A valine on a helix, with a tyrosine beside it and an isoleucine on a nearby strand, gives this binding site a distinctly greasy patch. The target is photosynthetic NDH subunit of lumenal location 1, a chloroplast protein of flowering plants, and the design is a 64-residue minibinder. All structures and binding outcomes here are computed, and none has been measured.

Target sequence: MKRRWMLVATGALVSGLLHSTSASAEGVPDNYRAFVDYEDGYSYYYPSDWRDFDFLGHDSAFKDRFAALQHVRVCFIPTDKKDIRDLGPMEEAIFDLVKDVYAAPTQVPTIYEMQERTIDGKNYWTFEYELTLPSFSRTAFATIAIGNGRYYTLVVGANERRWTRVRSKLKVVADSFRMLDI

Starting binder: MIDFKFSAKTAEELMREVAAAIRKYLAANGGSREGSMRFAEEVQKRSDNPEARKIGYQLLWDNL

At the start, the binder's helix 1 rests M15 and A19 on that target valine, V101, while helix 3 reaches from target I77 to R138. Each step mutates the parent sequence, meaning the best design so far. Mutations always refer to the binder.

## Step 1: Q58D/L59I

Against the target, Q58D/L59I makes for a worse predicted binder. Binder Q58 hydrogen-bonds to the backbone of target G57, whereas D58 hydrogen-bonds to target H58 and forms a salt bridge with R73. Position 59 touches target V101 either way. The pose shifts, but the contacts don't explain the loss.

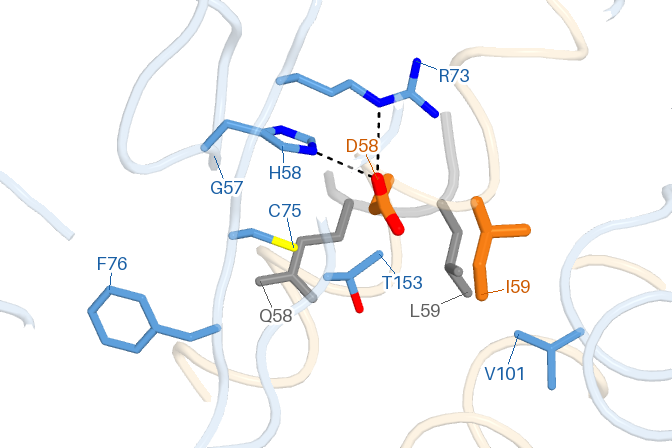
Q58D/L59I near target H58, R73 and V101, with old side chains gray, new ones orange and target residues blue. Here and below, any dashes link polar atoms that lie close in one sampled model; the text goes by what most predictions agree on, which may be fewer bonds.

## Step 2: E12H/R23E/I55Q

Predicted affinity after E12H/R23E/I55Q is sharply reduced, and no reliable bound arrangement emerges. In the parent sequence, E12 only grazes the target, R23 hydrogen-bonds to the target backbone at K99, D100 and A103, and I55 lies against target I77. Glutamate cannot donate those bonds and glutamine makes a greasy contact polar, so either could be responsible.

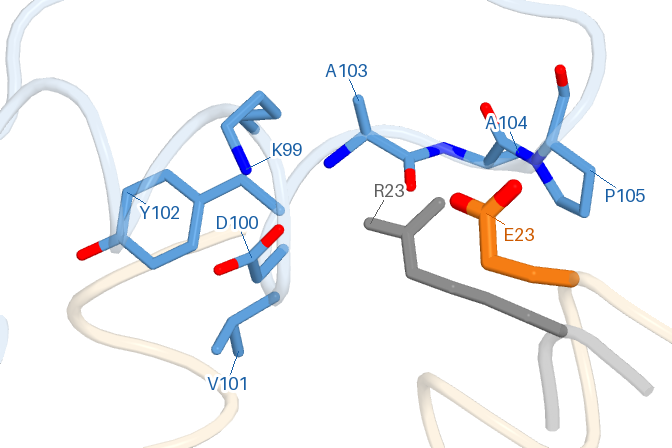
R23E laid onto the parent's pose, beside target K99, D100, A103 and P105.

## Step 3: M15V/A19N/N63A

Looking at M15V/A19N/N63A, the computed verdict is strongly unfavorable, with no convincing complex. Binder M15 normally spans target I77, V101 and Y151, and binder A19 sits on that same valine, while N63 hardly makes contact. Shortening the methionine and making the alanine polar plausibly spoil the hydrophobic fit.

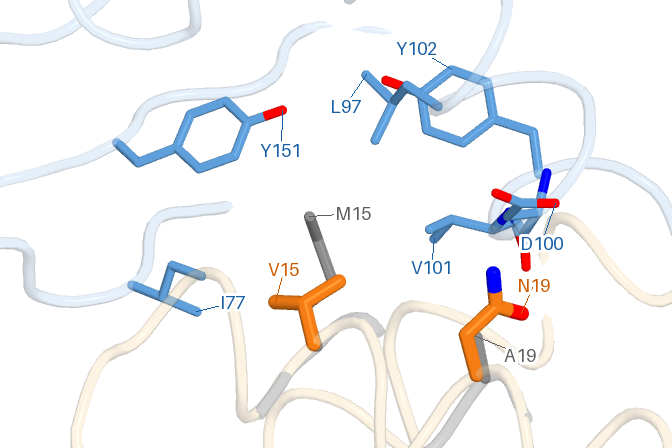
M15V/A19N overlaid on the parent's pose, with target I77, V101 and Y151.

## Step 4: A11I/L64P

With A11I/L64P, predicted binding goes down. Binder A11 touches target I77, and isoleucine extends that to T79 and Y151. Position 64 stays peripheral, but binder D62 loses its salt bridge to target R138, perhaps because proline disturbs the end of the helix. The starting design remains the parent sequence.

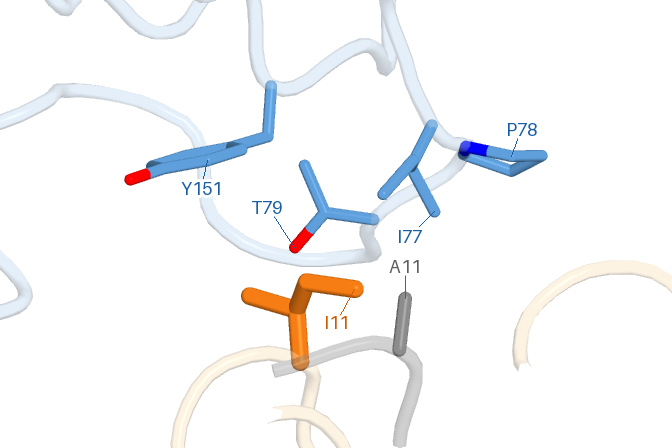
A11I beside target I77, T79 and Y151.

## Step 5: D62T/N63Q

D62T/N63Q makes for a better binder in the prediction. Position 62 gives up its salt bridge with target R138 to lean on Y102. Binder N63 was scarcely involved, but the longer Q63 meets target A103 and A104, and its backbone hydrogen-bonds to target Q107. These gains appear to outweigh losses elsewhere, including the salt bridge from binder R16 to target D100. Both mutations carry forward.

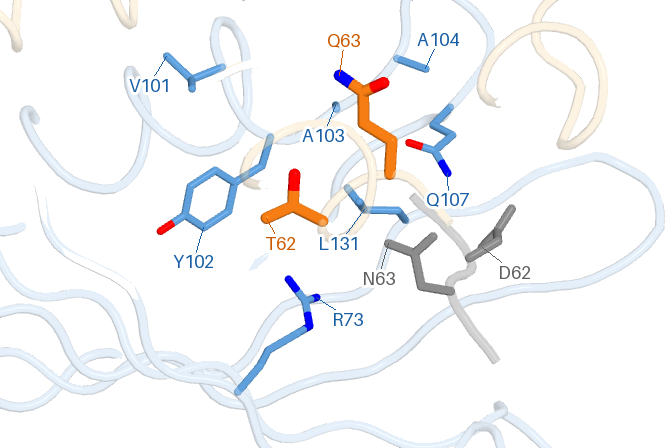
D62T/N63Q near target Y102, A103, A104 and Q107, with the old binder laid onto the new pose.

## Step 6: Q58D

Modelled affinity after Q58D is improved. Aspartate trades the hydrogen bond to target G57's backbone for one to H58, stays against C75 and adds a salt bridge to R73. A negative charge likely suits this histidine and arginine pair. The mutation acts alone here, so it earns the credit and joins the parent sequence.

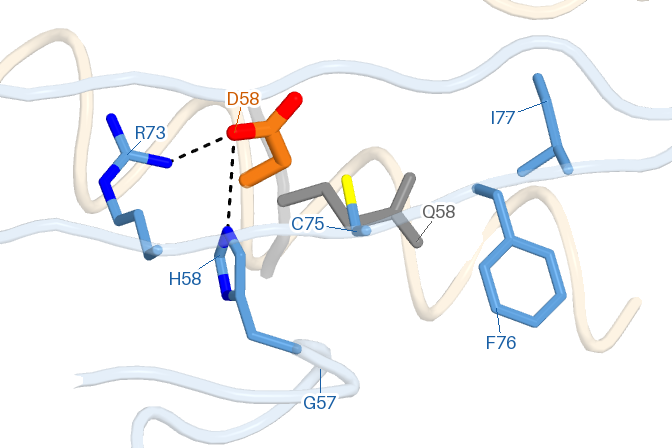
Q58D among target G57, H58, R73 and C75.

## Step 7: R23M/D58Q/L59F

For R23M/D58Q/L59F, the predicted verdict is heavily unfavorable, and the binder cannot be placed with confidence. Methionine cannot make R23's hydrogen bond to the backbone of target D100, and D58Q removes the charge facing target R73. Phenylalanine may also crowd target V101 and Y102, where binder L59 sat.

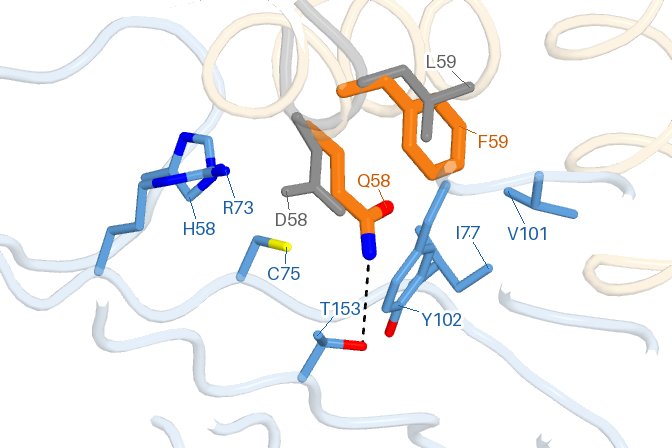
D58Q/L59F with target H58, R73, V101 and Y102.

## Step 8: A19I/E51Y

After A19I/E51Y, expected binding goes down steeply, leaving no trustworthy pose to inspect. In the parent sequence, A19 meets target V101 and E51 lies along target I77 and P78. Both replacements are bulkier, so crowding is a reasonable guess.

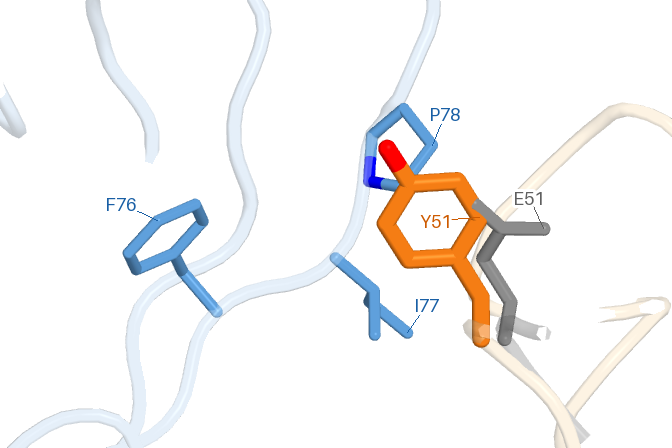
E51Y next to target F76, I77 and P78.

## Step 9: L59Y/T62E

Against the target, L59Y/T62E makes for a much worse modelled binder, again without a dependable pose. Binder L59 had touched target V101 and Y102, while T62 hydrogen-bonded to target R73 and nestled against Y102 and Y129. This largely hydrophobic area may have little room for another ring or a long acid.

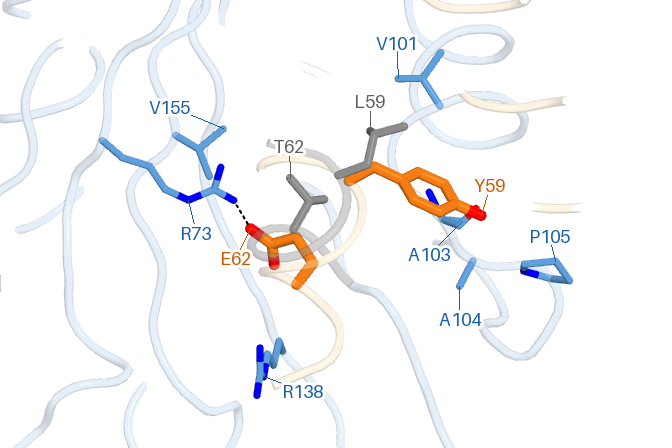
L59Y/T62E near target R73, V101 and R138.

## Step 10: Y57F/D58Y/L64E

Computed affinity after Y57F/D58Y/L64E is greatly reduced. Binder Y58 reaches target Y102 and T153 but forfeits the R73 salt bridge. Binder F57 keeps target L56 and loses G57, and position 64 drops its backbone hydrogen bond to target R138. Given step 6, the missing aspartate is a likely contributor.

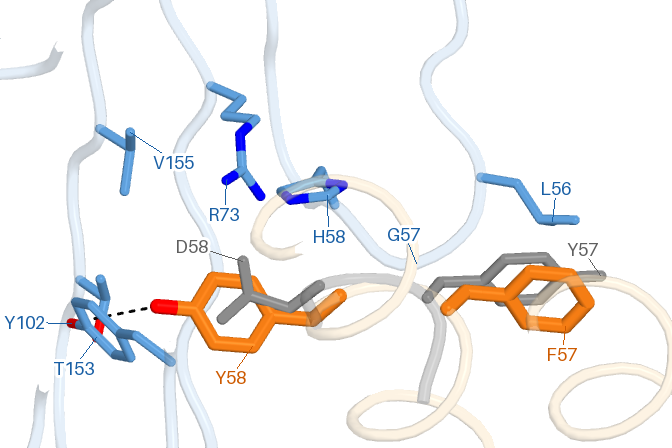
Y57F/D58Y with target L56, H58, R73 and Y102.

## Step 11: I22Q/E51A

Looking at I22Q/E51A, the predicted verdict is favorable. Position 22 has no lasting target contact before or after, and binder A51 keeps target I77 while letting go of P78. The contacts don't explain the gain, though alanine's preference for helices might help. The parent sequence takes both mutations.

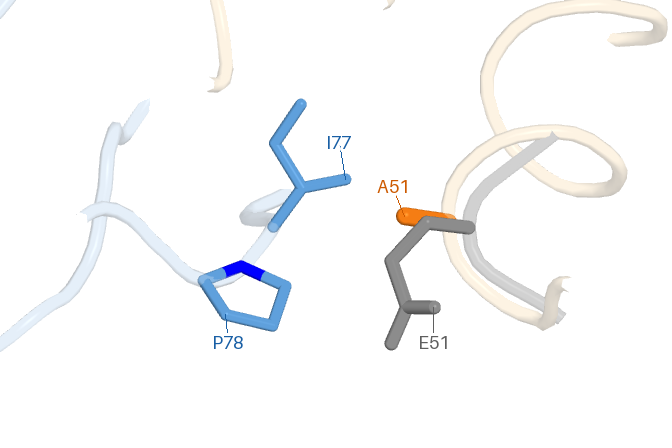
E51A beside target I77 and P78.

## Step 12: E12R/L59F/W61M

With E12R/L59F/W61M, modelled binding falls a long way. Reversing the charge at position 12 removes a salt bridge with target K81. Binder M61 still covers target F55, H58 and R73 but lacks tryptophan's hydrogen bond to the L56 backbone. Binder F59 stays on target V101 while binder A19 leaves it, which could reflect crowding by the ring.

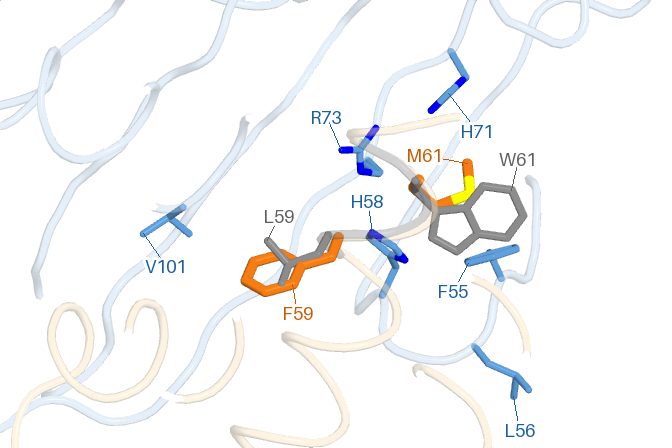
L59F/W61M near target F55, L56, R73 and V101.

## Step 13: A11P/S36K/L59I

A11P/S36K/L59I makes for a better predicted binder. Proline keeps alanine's contacts with target I77 and Y151 and adds T79, from the start of helix 1, where its ring is usually well tolerated. Binder K36 now just brushes target A104, and I59 holds V101 as leucine did.

No single mutation can claim the gain, and all three carry forward. The parent sequence now contains both mutations from step 1, suggesting that their effect depends on the surrounding residues.

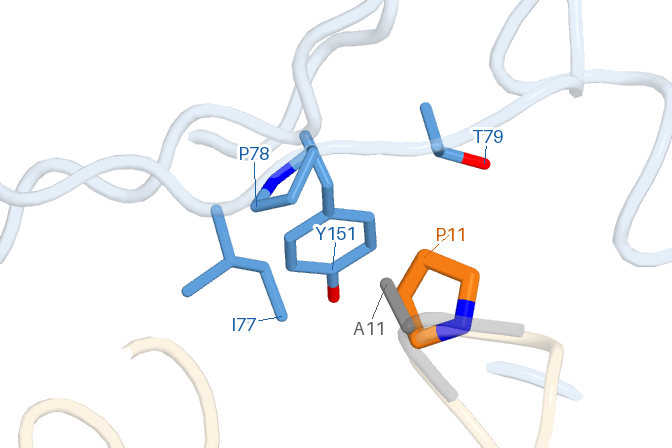
A11P with target I77, T79 and Y151.

## Step 14: F4Y/K5S/G31Q

Predicted affinity after F4Y/K5S/G31Q is essentially unchanged. Loop positions 4 and 5 make no consistent target contact in either form. Binder Q31 newly reaches target P105 and T106, apparently to little effect, and the parent sequence stays as it is.

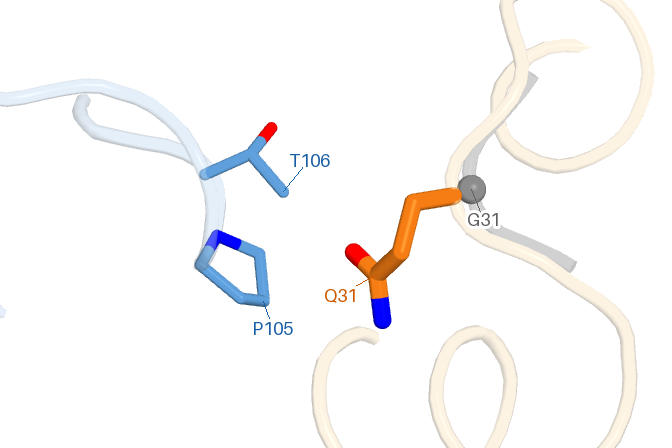
G31Q beside target P105 and T106.

## Step 15: D58N/Q63F

For D58N/Q63F, the computed verdict is very unfavorable. Neutral N58 still hydrogen-bonds to target H58 but cannot form the R73 salt bridge. Binder Q63 had rested on target A104 and hydrogen-bonded with Q107 and the backbone of Y102, whereas phenylalanine only skims Q107 and R138. Polar losses at both positions probably matter.

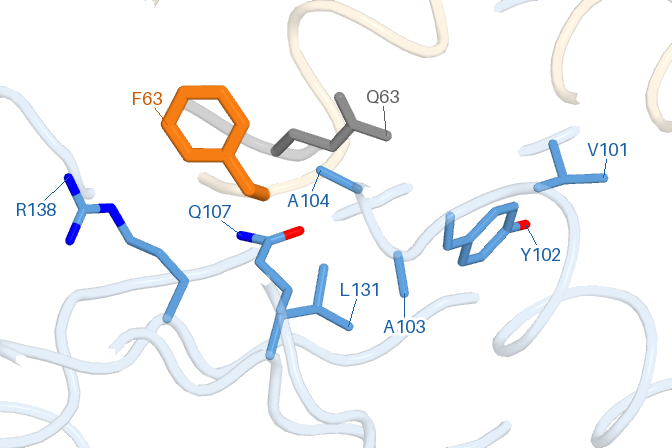
Q63F near target Y102, A104, Q107 and R138.

## Step 16: P11E/Y57L/W61F

With P11E/Y57L/W61F, predicted binding goes down sharply. Binder E11 adds a hydrogen bond to target T79 and a salt bridge to K81. However, binder L57 loses target G57, F61 cannot hydrogen-bond to target L56, and I59 slips off target V101. The new polar contacts seem unable to offset the losses along helix 3.

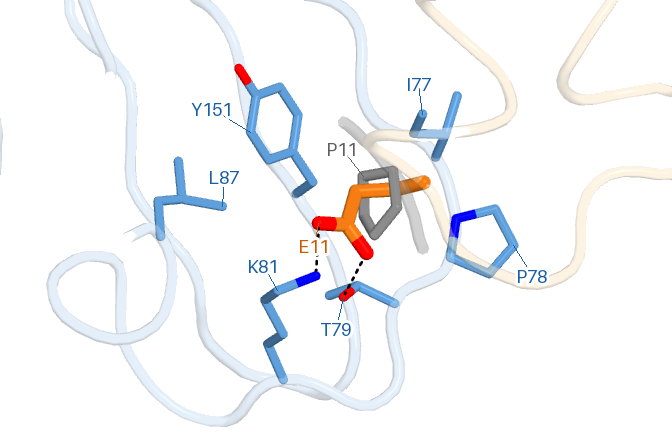
P11E among target I77, T79, K81 and Y151.

## What this target wants

The best design comes from step 13 and carries A11P/I22Q/S36K/E51A/Q58D/L59I/D62T/N63Q. It is predicted to bind far better than the start, with a confidently modelled interface.

Final binder: MIDFKFSAKTPEELMREVAAAQRKYLAANGGSREGKMRFAEEVQKRSDNPAARKIGYDILWTQL

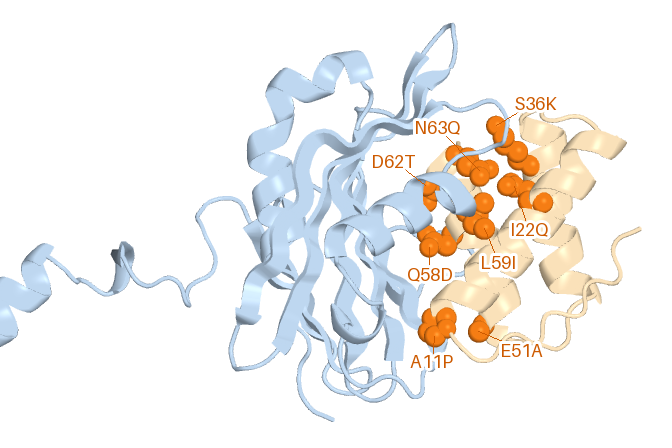
The final complex, with the target pale blue, the binder pale orange and side chains that differ from the start as orange spheres.

The predictions favor modestly sized nonpolar side chains over the target's I77, V101 and Y151 patch, supplied by binder P11, M15, A19, A51, I55 and I59. Beside that patch they favor aspartate at binder position 58, facing target H58 and R73. This is the only preference isolated by a single mutation.

The grouped mutations point to a compact threonine at binder position 62, against target Y102 and Y129, and an acid at position 12, near target K81. They also suggest keeping side chains that donate hydrogen bonds to the target's backbone: binder R23, W61 and Q63.

The predictions argue against aromatic rings at binder position 59, larger residues at 19, a shorter one at 15, a polar one at 55, and removing the charge at 58 or those hydrogen-bond donors. Each of these warnings comes from mutations made in combination, so it is a lead to test on its own.